Q: What is the target, and where does the binder sit on it?

A: The target is a bacterial EVE domain-containing protein. The site consists mostly of loops, where several positively charged side chains lie among polar and hydrophobic ones.

Q: The binder is a nanobody, and both chains are numbered sequentially, with no antibody numbering scheme.

The target sequence is: MRAYIFQSMPDRFDLSVKLSPQSADAWYATRYRTKMNPGDIVFFWMGGDPKFRGLYGWGTIQSLPYFKKEWNAWAVDIKYDVKFANHIRYEVLLKDHILREMLIFRVKIGTNFLLDDKQLKSLIGLISNMNQTIPNIYQNGN

The starting nanobody is: EVQLVESGGGLVQAGGSLRLSCVASGITYLSFYMAWYRQPPGNERDWVATIEGDRTGYADSVKGRFTVSRDNAKNTLYLQMNSLEPEDTATYYCWDDDREIWGQGTLVTVSS

A model of the two together, with the target as the first chain:
């Protein structure tokens, strides 16, 4: 099982409004098409203005990547599972020595960002320490 | 069978310009996500620029000096490098994300 950050921009898709638990959506799968699988975890990031920049919740990949004719691009289906009560500001993530090395802080463009195992563990720990809901698979200490 | 071939590297004085090309062979299209990386002598490969559909992004160290572009009809990715500095000296690599392949690289040397 792998985990990703999916990034949106507020002027194209405002996560503060559009992230609704139990709802579904399609997202661009511009990278990692041979790696994404149903059940993989996605953390949703809103980029752009520092005031709004950070993580807003998480969800689950529901499909293999497929070519979406309407977009002339590859997509995956997503179920939104959790919206955080307050978004996690990017500054909080930068204070963590492991999370500050996430690709989203180094590559200034893209929709899909793969998390490595250390980054995923650190992110889950940070979310849990902020009393936010984490995926059930991690609630037993893994 | 599928290959990426970079060209356009060479020796240039500081302040000069070069245009790198990456030609894909054995395929009919470039990936939606294409990127340039570089490896300075004795160092790891660093991200330089990405083109993702109609969007582009750049490393801070090349801001305003480098431009990535593509010509899908020619299956070619470009990197225009202006105002070159000695710190830009590296082997430059093209990356095709869907195929997860690198080119063989083209050496850029910037003399002071």
């Amino acid at each position: 099982m792998r985990a990703y950050i999916f990034q949106s921009m507020p002027d194209r898709f405002d996560l503060s409004v559009k992230l609704s638990p139990q709802s579904a959506d399609a997202w661009y799968a511009t990278r990692y098409r041979t790696k994404m699988n149903p059940g993989d975890i996605v953390f949703f990031w809103m980029g752009g203005d520092p005031k709004f920049r950070g993580l807003y919740g998480w969800g689950t990949i529901q499909s293999l990547p497929y070519f979406k004719k309407e977009w002339n691009a590859w997509a995956v289906d997503i179920k939104y599972d959790v919206k955080f009560a307050n978004h996690i500001r990017y500054e909080v993530l930068l204070k963590d020595h492991i999370l500050r090395e996430m690709l989203i802080f180094r590559v200034k463009i893209g929709t899909n960002f793969l998390l490595d195992d250390k980054q995923l563990k650190s992110l889950i720990g940070l979310i849990s320490n902020m009393n936010q809901t984490i995926p059930n698979i991690y609630q037993n200490g893994n | 069978e599928v290959q990426l071939v970079e060209s356009g590297g060479g020796l240039v004085q500081a302040g000069g310009s070069l245009r790198l090309s990456c030609v894909a062979s054995g395929i009919t299209y470039l990936s939606f996500y294409m990127a340039w990386y570089r490896q300075p002598p004795g160092n790891e490969r660093d991200w330089v620029a990405t083109i993702e559909g109609d969007r582009t992004g750049y490393a801070d160290s090349v801001k305003g000096r480098f431009t990535v572009s593509r010509d899908n009809a020619k299956n070619t990715l470009y990197l225009q490098m202006n105002s070159l500095e000695p710190e830009d000296t590296a082997t430059y690599y093209c990356w095709d994300d869907d195929r997860e392949i690198w080119g063989q690289g083209t050496l850029v040397t910037v003399s002071s």

How do they meet?

A: All structures and binding changes here are computational predictions, not experimental observations. The binder's CDR3 is acidic: Asp97, Asp98 and Glu100 form salt bridges with target Arg31, Arg33 and Lys35, respectively. In CDR1, Phe32 rests on target Thr30 and Tyr33 on target Arg31. In CDR2, Glu52 meets target Thr30 and Gly110, while Thr50 and Arg55 lie against target Ile109. From the framework, Trp47 contacts target Arg106 and Val107, and Asp60 pairs with target Lys108.

Q: Each step modifies the best design so far, the template. What does p.Phe32Leu/p.Arg55Trp do?

A: It is predicted to diminish binding. Leu32 keeps the contact with target Thr30 and adds target Tyr28. Trp55 removes a positive charge near target Arg12 and spreads from target Ile109 onto Gln7, Met9 and Gly110. These added contacts do not explain the loss, and neither substitution can be blamed alone.

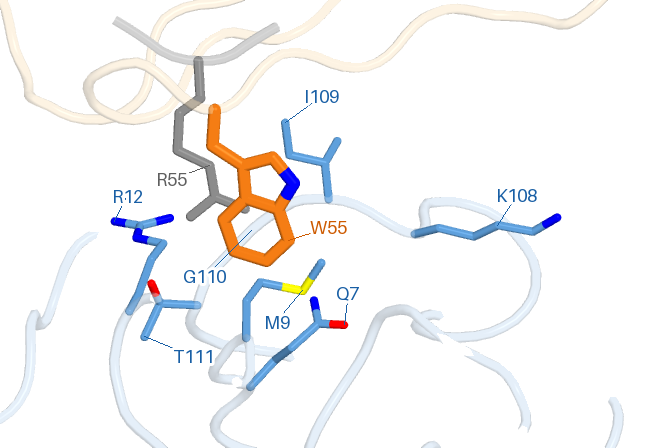
The p.Arg55Trp substitution near target Gln7, Met9, Arg12 and Ile109, with the old side chain gray, the new one orange and target residues blue. Dashes in these pictures mark polar contacts in a single prediction; the text goes by what most predictions agree on, which may be fewer bonds.

Q: What about p.Tyr33Lys/p.Arg55Glu?

A: Predicted binding is much weaker. The variant cannot be placed reliably on the target, so its contacts are unknown. It gives up both the tyrosine that lies against and hydrogen-bonds to target Arg31 and the arginine resting on target Ile109.

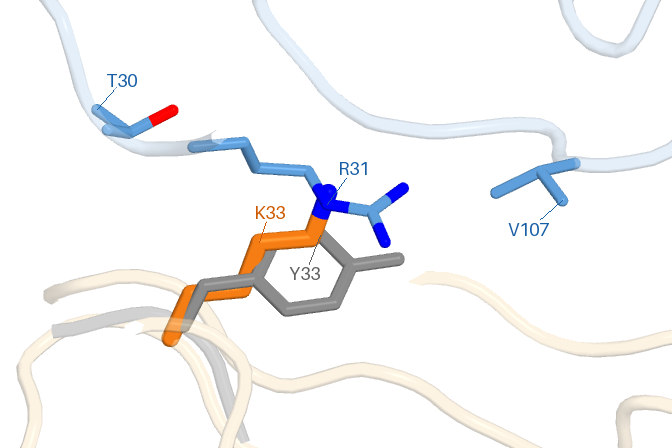
The p.Tyr33Lys substitution overlaid on the template, with target Thr30, Arg31 and Val107.

Q: And p.Tyr33Arg by itself?

A: It is expected to be a far weaker binder, again with no dependable bound structure. A neutral aromatic ring beside target Arg31 becomes a positive side chain, so lost packing and charge repulsion are plausible causes. Both would also apply to lysine.

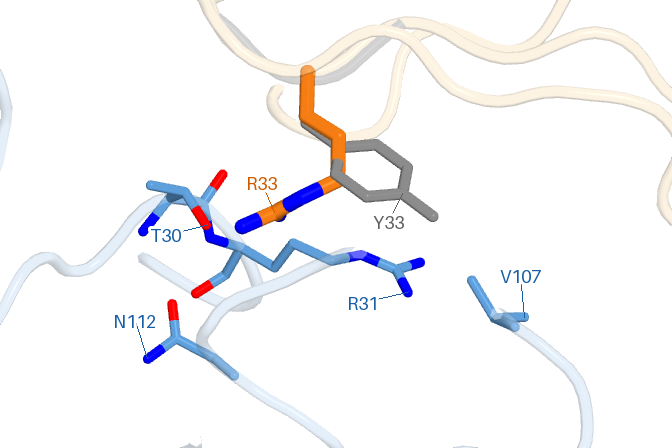
The p.Tyr33Arg substitution overlaid on the template, with target Thr30, Arg31, Val107 and Asn112.

Q: How does p.Gly57Asn/p.Glu100Tyr fare?

A: It comes out far behind in the prediction, and its placement is uncertain. In the template, Gly57 grazes target Ile109, while Glu100 hydrogen-bonds to target Thr34 and pairs with target Lys35. Crowding at the first position or lost charge at the second could be responsible.

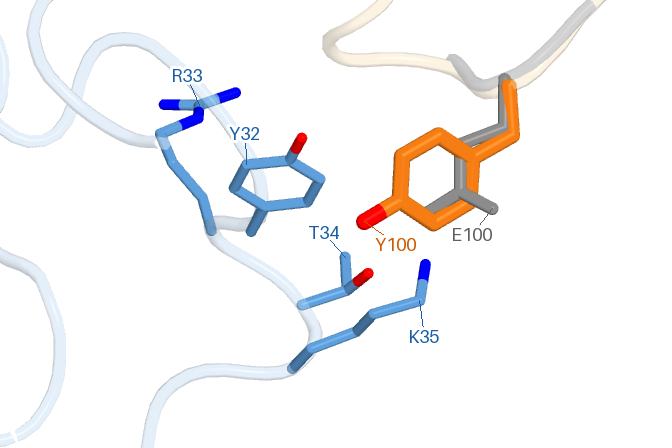
The p.Glu100Tyr substitution superimposed on the template, near target Arg33, Thr34 and Lys35.

Q: What happens with p.Phe32Arg?

A: It is predicted to boost binding and becomes the template. Arg32 lies against target Thr30, as phenylalanine does, and also reaches target Tyr28. Elsewhere, binder Glu52 moves its hydrogen bonding from target Thr30 to Thr111, binder Asp54 gains a salt bridge with target Arg12, and binder Glu100 loses its bridge with target Lys35. Arginine's long chain and flat tip suit an aromatic neighbour, but leucine also reaches that tyrosine, so this contact may not be the whole reason.

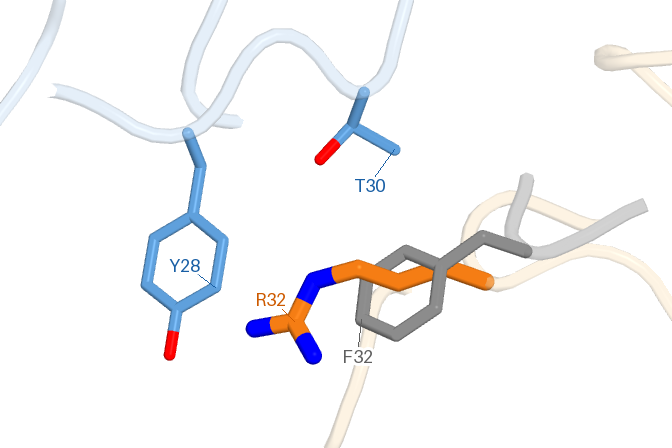
The p.Phe32Arg substitution beside target Tyr28 and Thr30.

Q: With Arg32 in place, what does p.Asp97Lys do?

A: It is predicted to be strongly deleterious, and no credible complex emerges. Binder Asp97 sits against target Arg31 in a salt bridge. Lysine removes that pairing and presumably replaces attraction with repulsion.

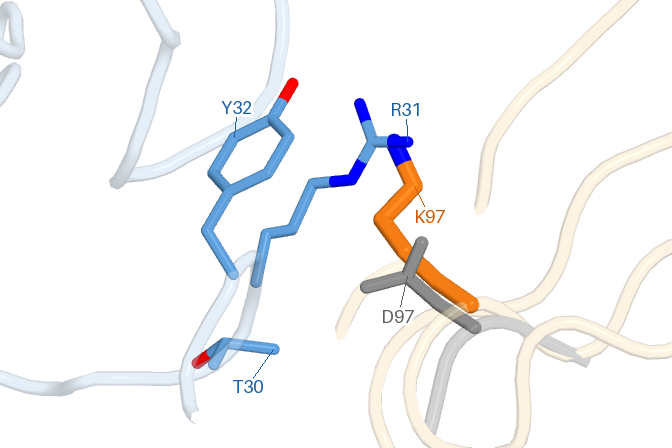
The p.Asp97Lys substitution overlaid on the template, with target Thr30, Arg31 and Tyr32.

Q: How about p.Glu52Asn/p.Arg55Leu?

A: Predicted binding is far weaker, with no reliable geometry to inspect. Binder Glu52 fits against target Thr30 and Gly110 and hydrogen-bonds to both the side chain and backbone of target Thr111. The shorter, neutral asparagine may not sustain those bonds, although binder Arg55, which leans on target Arg12, is replaced too.

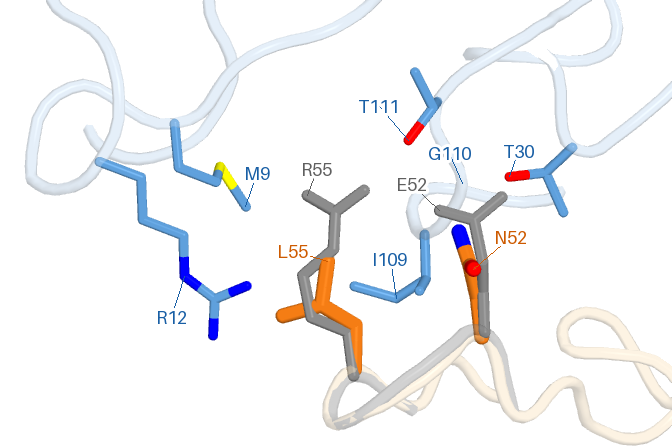
The p.Glu52Asn/p.Arg55Leu pair superimposed on the template, near target Arg12, Thr30, Gly110 and Thr111.

Q: What is the outcome of p.Arg55Asp?

A: It comes out behind in the prediction. Asp55 turns the like-charge encounter with target Arg12 into a salt bridge and contacts target Ile109. However, binder Asp54 loses its own bridge to that arginine. The new acid appears to take over its neighbour's partner, which may leave no net gain in charge pairing.

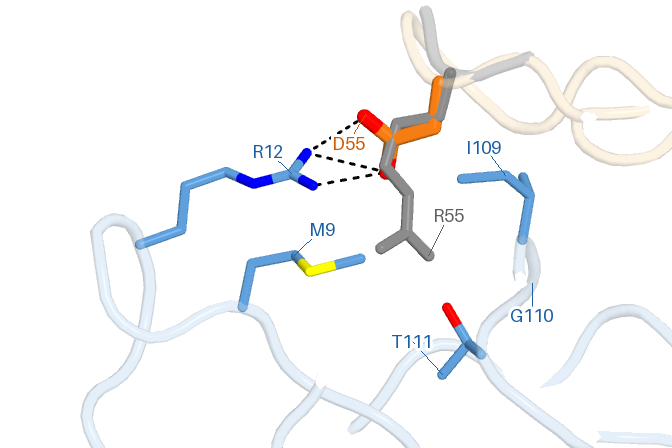
The p.Arg55Asp substitution among target Met9, Arg12 and Ile109.

Q: And p.Thr50Ser?

A: This variant is expected to be a stronger binder, so Ser50 joins Arg32 in the template. Thr50 only brushes target Val107 at this stage, and Ser50 only brushes target Ile109. Dropping a methyl group while keeping the hydroxyl may ease the fit against this loop, but such faint contacts do not settle the reason.

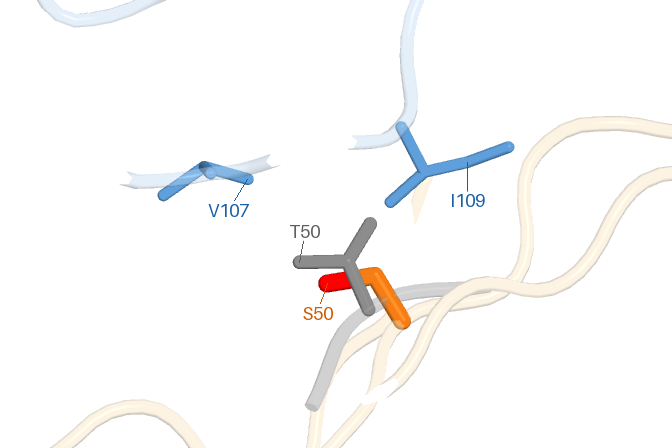
The p.Thr50Ser substitution beside target Val107 and Ile109.

Q: What does p.Gly57Ile do to that template?

A: It is predicted to diminish binding greatly, leaving the nanobody's position unresolved. Binder Gly57 is just within reach of target Ile109, and a branched side chain may not fit there. Alternatively, the backbone may need glycine's flexibility. The earlier variant carrying Asn57 is consistent with either reading.

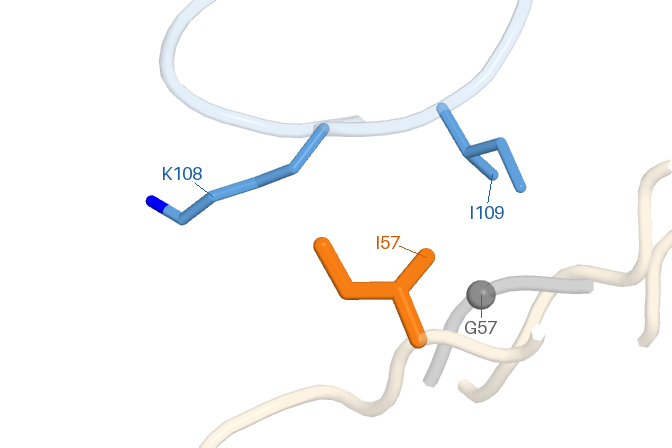
The p.Gly57Ile substitution beside target Lys108 and Ile109.

Q: How does p.Asp97Ile compare with the template?

A: It comes out far behind in the prediction and yields no trustworthy complex. Isoleucine cannot form the salt bridge with target Arg31, but it brings no positive charge either. Since both it and lysine fare badly, losing the aspartate probably matters in itself, apart from any repulsion.

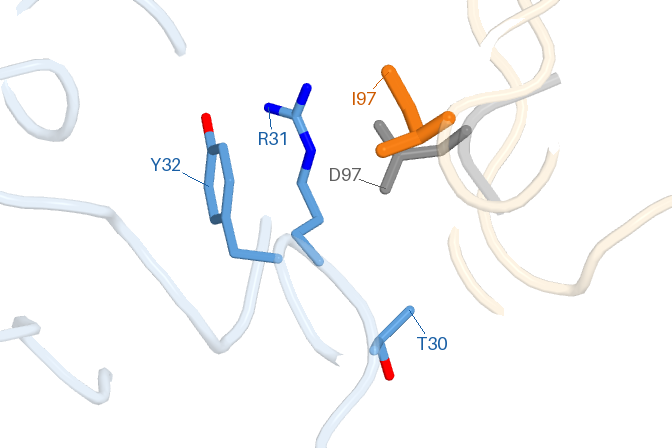
The p.Asp97Ile substitution overlaid on the template, with target Thr30, Arg31 and Tyr32.

Q: What about p.Arg55Met?

A: Predicted binding is weaker. Met55 lies on target Ile109 and Gly110 instead of Arg12. Binder Tyr29 gains contact with target Phe67, but binder Arg32 loses a hydrogen bond to target Thr30, and binder Trp47 loses its packing against target Val107 and Ile109. Those losses may outweigh any relief from separating like charges.

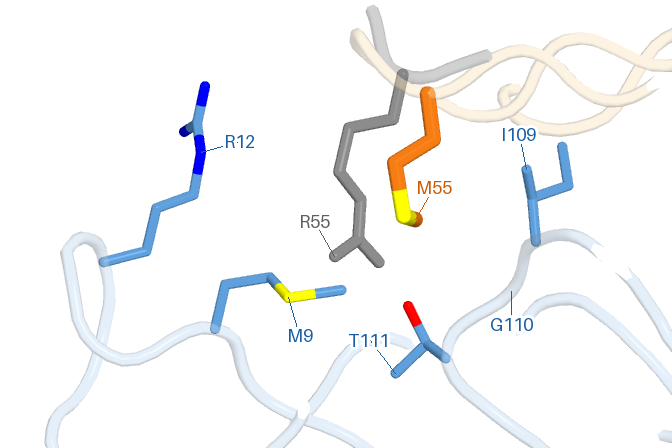
The p.Arg55Met substitution near target Arg12, Ile109 and Gly110.

Q: What comes of p.Glu52Ile/p.Gly57Glu?

A: The pair is predicted to be highly deleterious, with no well-defined bound arrangement. Isoleucine's side chain cannot make the hydrogen bonds that binder Glu52 forms with target Thr111, and Glu57 adds bulk and charge near target Ile109. This step cannot separate the two effects.

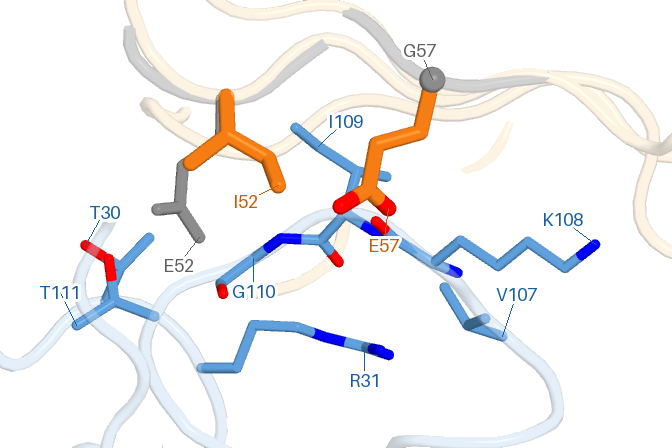
The p.Glu52Ile/p.Gly57Glu pair superimposed on the template, near target Thr30, Lys108, Ile109 and Thr111.

Q: And p.Trp95Gln/p.Asp98Trp?

A: It comes out ahead in the prediction, and both substitutions enter the template. Binder Trp95 only skims target Arg31, and Gln95 has no persistent target contact. Trp98 trades the salt bridge with target Arg33 for broad packing across target Ala29, Thr30, Arg31, Arg33, Pro65 and Trp74, while its backbone hydrogen-bonds to that same Arg33. Binder Glu52 also regains its hydrogen bond to target Thr30, though binder Arg32 loses its own. A large ring plausibly suits this patch of proline, tryptophan and arginine side chains, but this step alone cannot assign the credit.

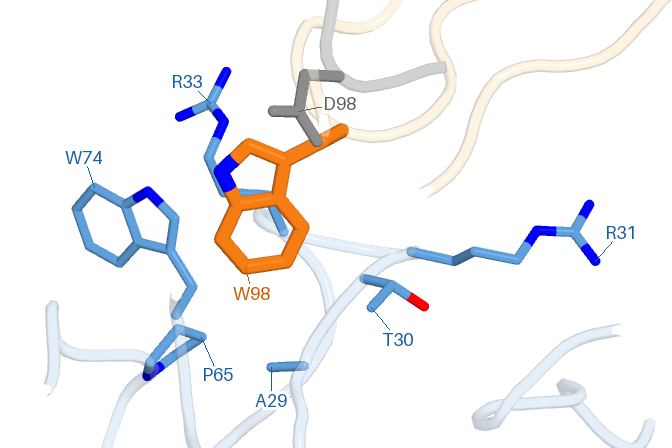
The p.Asp98Trp substitution among target Ala29, Thr30, Arg31, Arg33, Pro65 and Trp74.

Q: What happens with p.Trp98Asp, keeping Gln95?

A: Predicted binding is much weaker. Asp98 recovers the salt bridge with target Arg33 and still contacts target Thr30 and Arg31, but it no longer reaches target Ala29, Pro65 or Trp74. Binder Asp97 also loses a hydrogen bond to the backbone of target Tyr32. This step isolates position 98 and suggests that the ring's coverage is worth more than the charge pair.

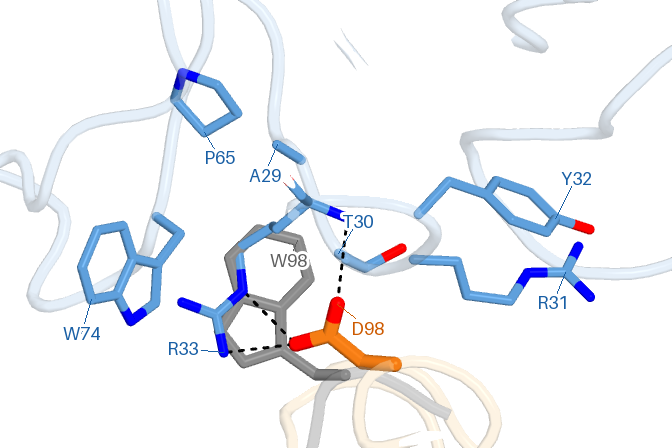
The p.Trp98Asp substitution near target Arg31, Arg33, Pro65 and Trp74.

Q: How does p.Ser50Tyr fare?

A: It is expected to be a much weaker binder and cannot be positioned with confidence. In the current template, Ser50 sits against target Ile109. A tyrosine ring probably overfills that space, which agrees with serine being favored over threonine.

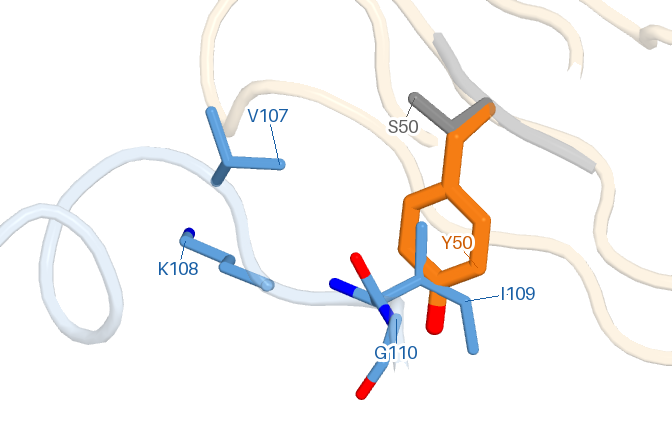
The p.Ser50Tyr substitution overlaid on the template, with target Val107, Lys108, Ile109 and Gly110.

Q: What does p.Trp98Glu do?

A: It is predicted to diminish binding sharply. Glu98 retains packing only against target Thr30 and Arg33, with no salt bridge, and binder Asp97 again loses its bond to the backbone of target Tyr32. Despite the nearby arginines, neither acid seems able to replace tryptophan's broad surface.

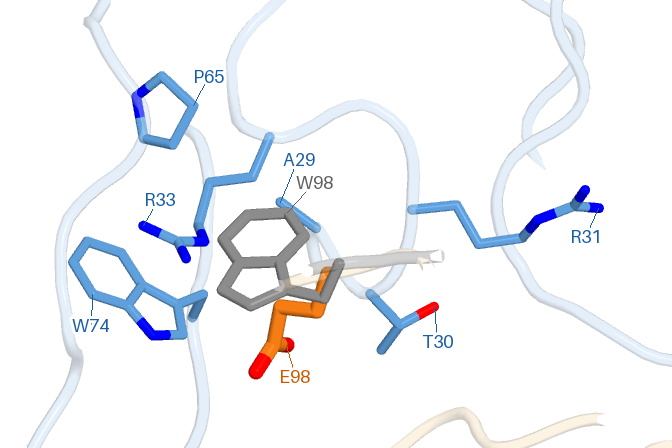
The p.Trp98Glu substitution near target Thr30, Arg33, Pro65 and Trp74.

Q: And p.Glu52His/p.Arg55Leu?

A: It comes out far behind in the prediction, without a dependable structure. Histidine may fail to reproduce the hydrogen bonds from binder Glu52 to target Thr30 and Thr111. Leucine also replaces binder Arg55, which in this template remains near target Arg12 but rests on target Met9 and forms a salt bridge with target Asp11. Either loss could contribute.

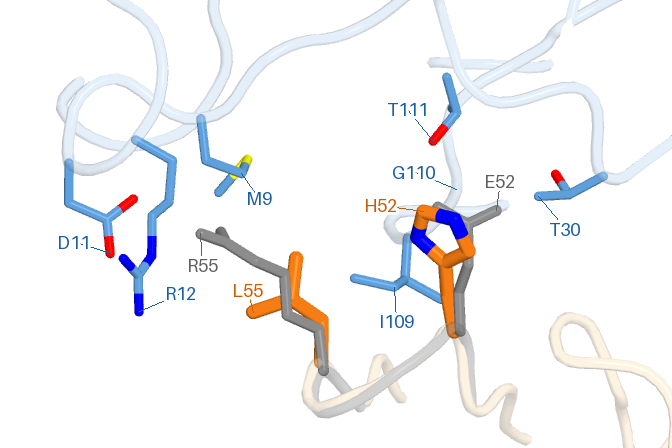
The p.Glu52His/p.Arg55Leu pair superimposed on the template, near target Met9, Asp11, Arg12, Thr30 and Thr111.

Q: Which design is best overall?

A: The one carrying p.Phe32Arg/p.Thr50Ser/p.Trp95Gln/p.Asp98Trp. It is expected to be a far stronger binder than the starting nanobody, and its interface is modelled with confidence.

Its sequence is: EVQLVESGGGLVQAGGSLRLSCVASGITYLSRYMAWYRQPPGNERDWVASIEGDRTGYADSVKGRFTVSRDNAKNTLYLQMNSLEPEDTATYYCQDDWREIWGQGTLVTVSS

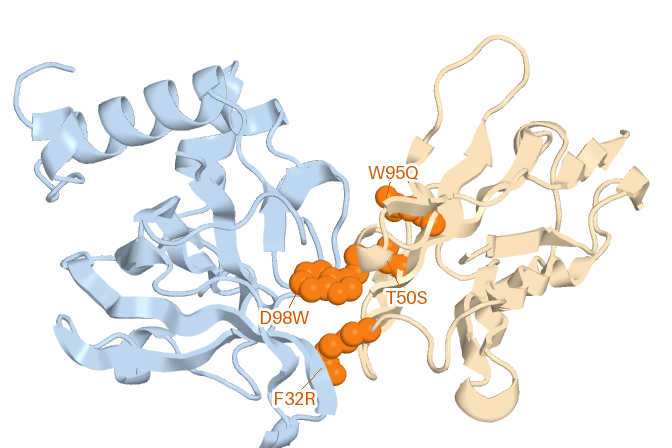
The whole final complex, with the target pale blue, the binder pale orange and the side chains that differ from the start as orange spheres.

Q: What does this target want from a binder?

A: In CDR3, the predictions favor an acid next to a large aromatic residue: binder Asp97 pairs with target Arg31, while binder Trp98 covers the patch around target Arg33, Pro65 and Trp74. Binder Gln95 is carried along with no demonstrated benefit of its own. In CDR1, they favor Arg32 against target Tyr28 and Thr30, and Tyr33 against target Arg31.

In CDR2, they favor small residues, Ser50 and Gly57, facing target Ile109. They also support keeping binder Glu52 for its hydrogen bonds to target Thr30 and Thr111, though it is only ever replaced alongside another residue. Binder Arg55 is preferred to aspartate or methionine despite the like charge nearby. Binder Trp47, Asp60 and Glu100 complete the modelled interface, but none is tested alone.

The predictions argue against a positive charge at binder position 33, bulk at 50 or 57, losing the acid at 97, and an acid in place of tryptophan at 98. On this positively charged site, they favor matching charge at some positions and covering surface at others, even when those positions are neighbours.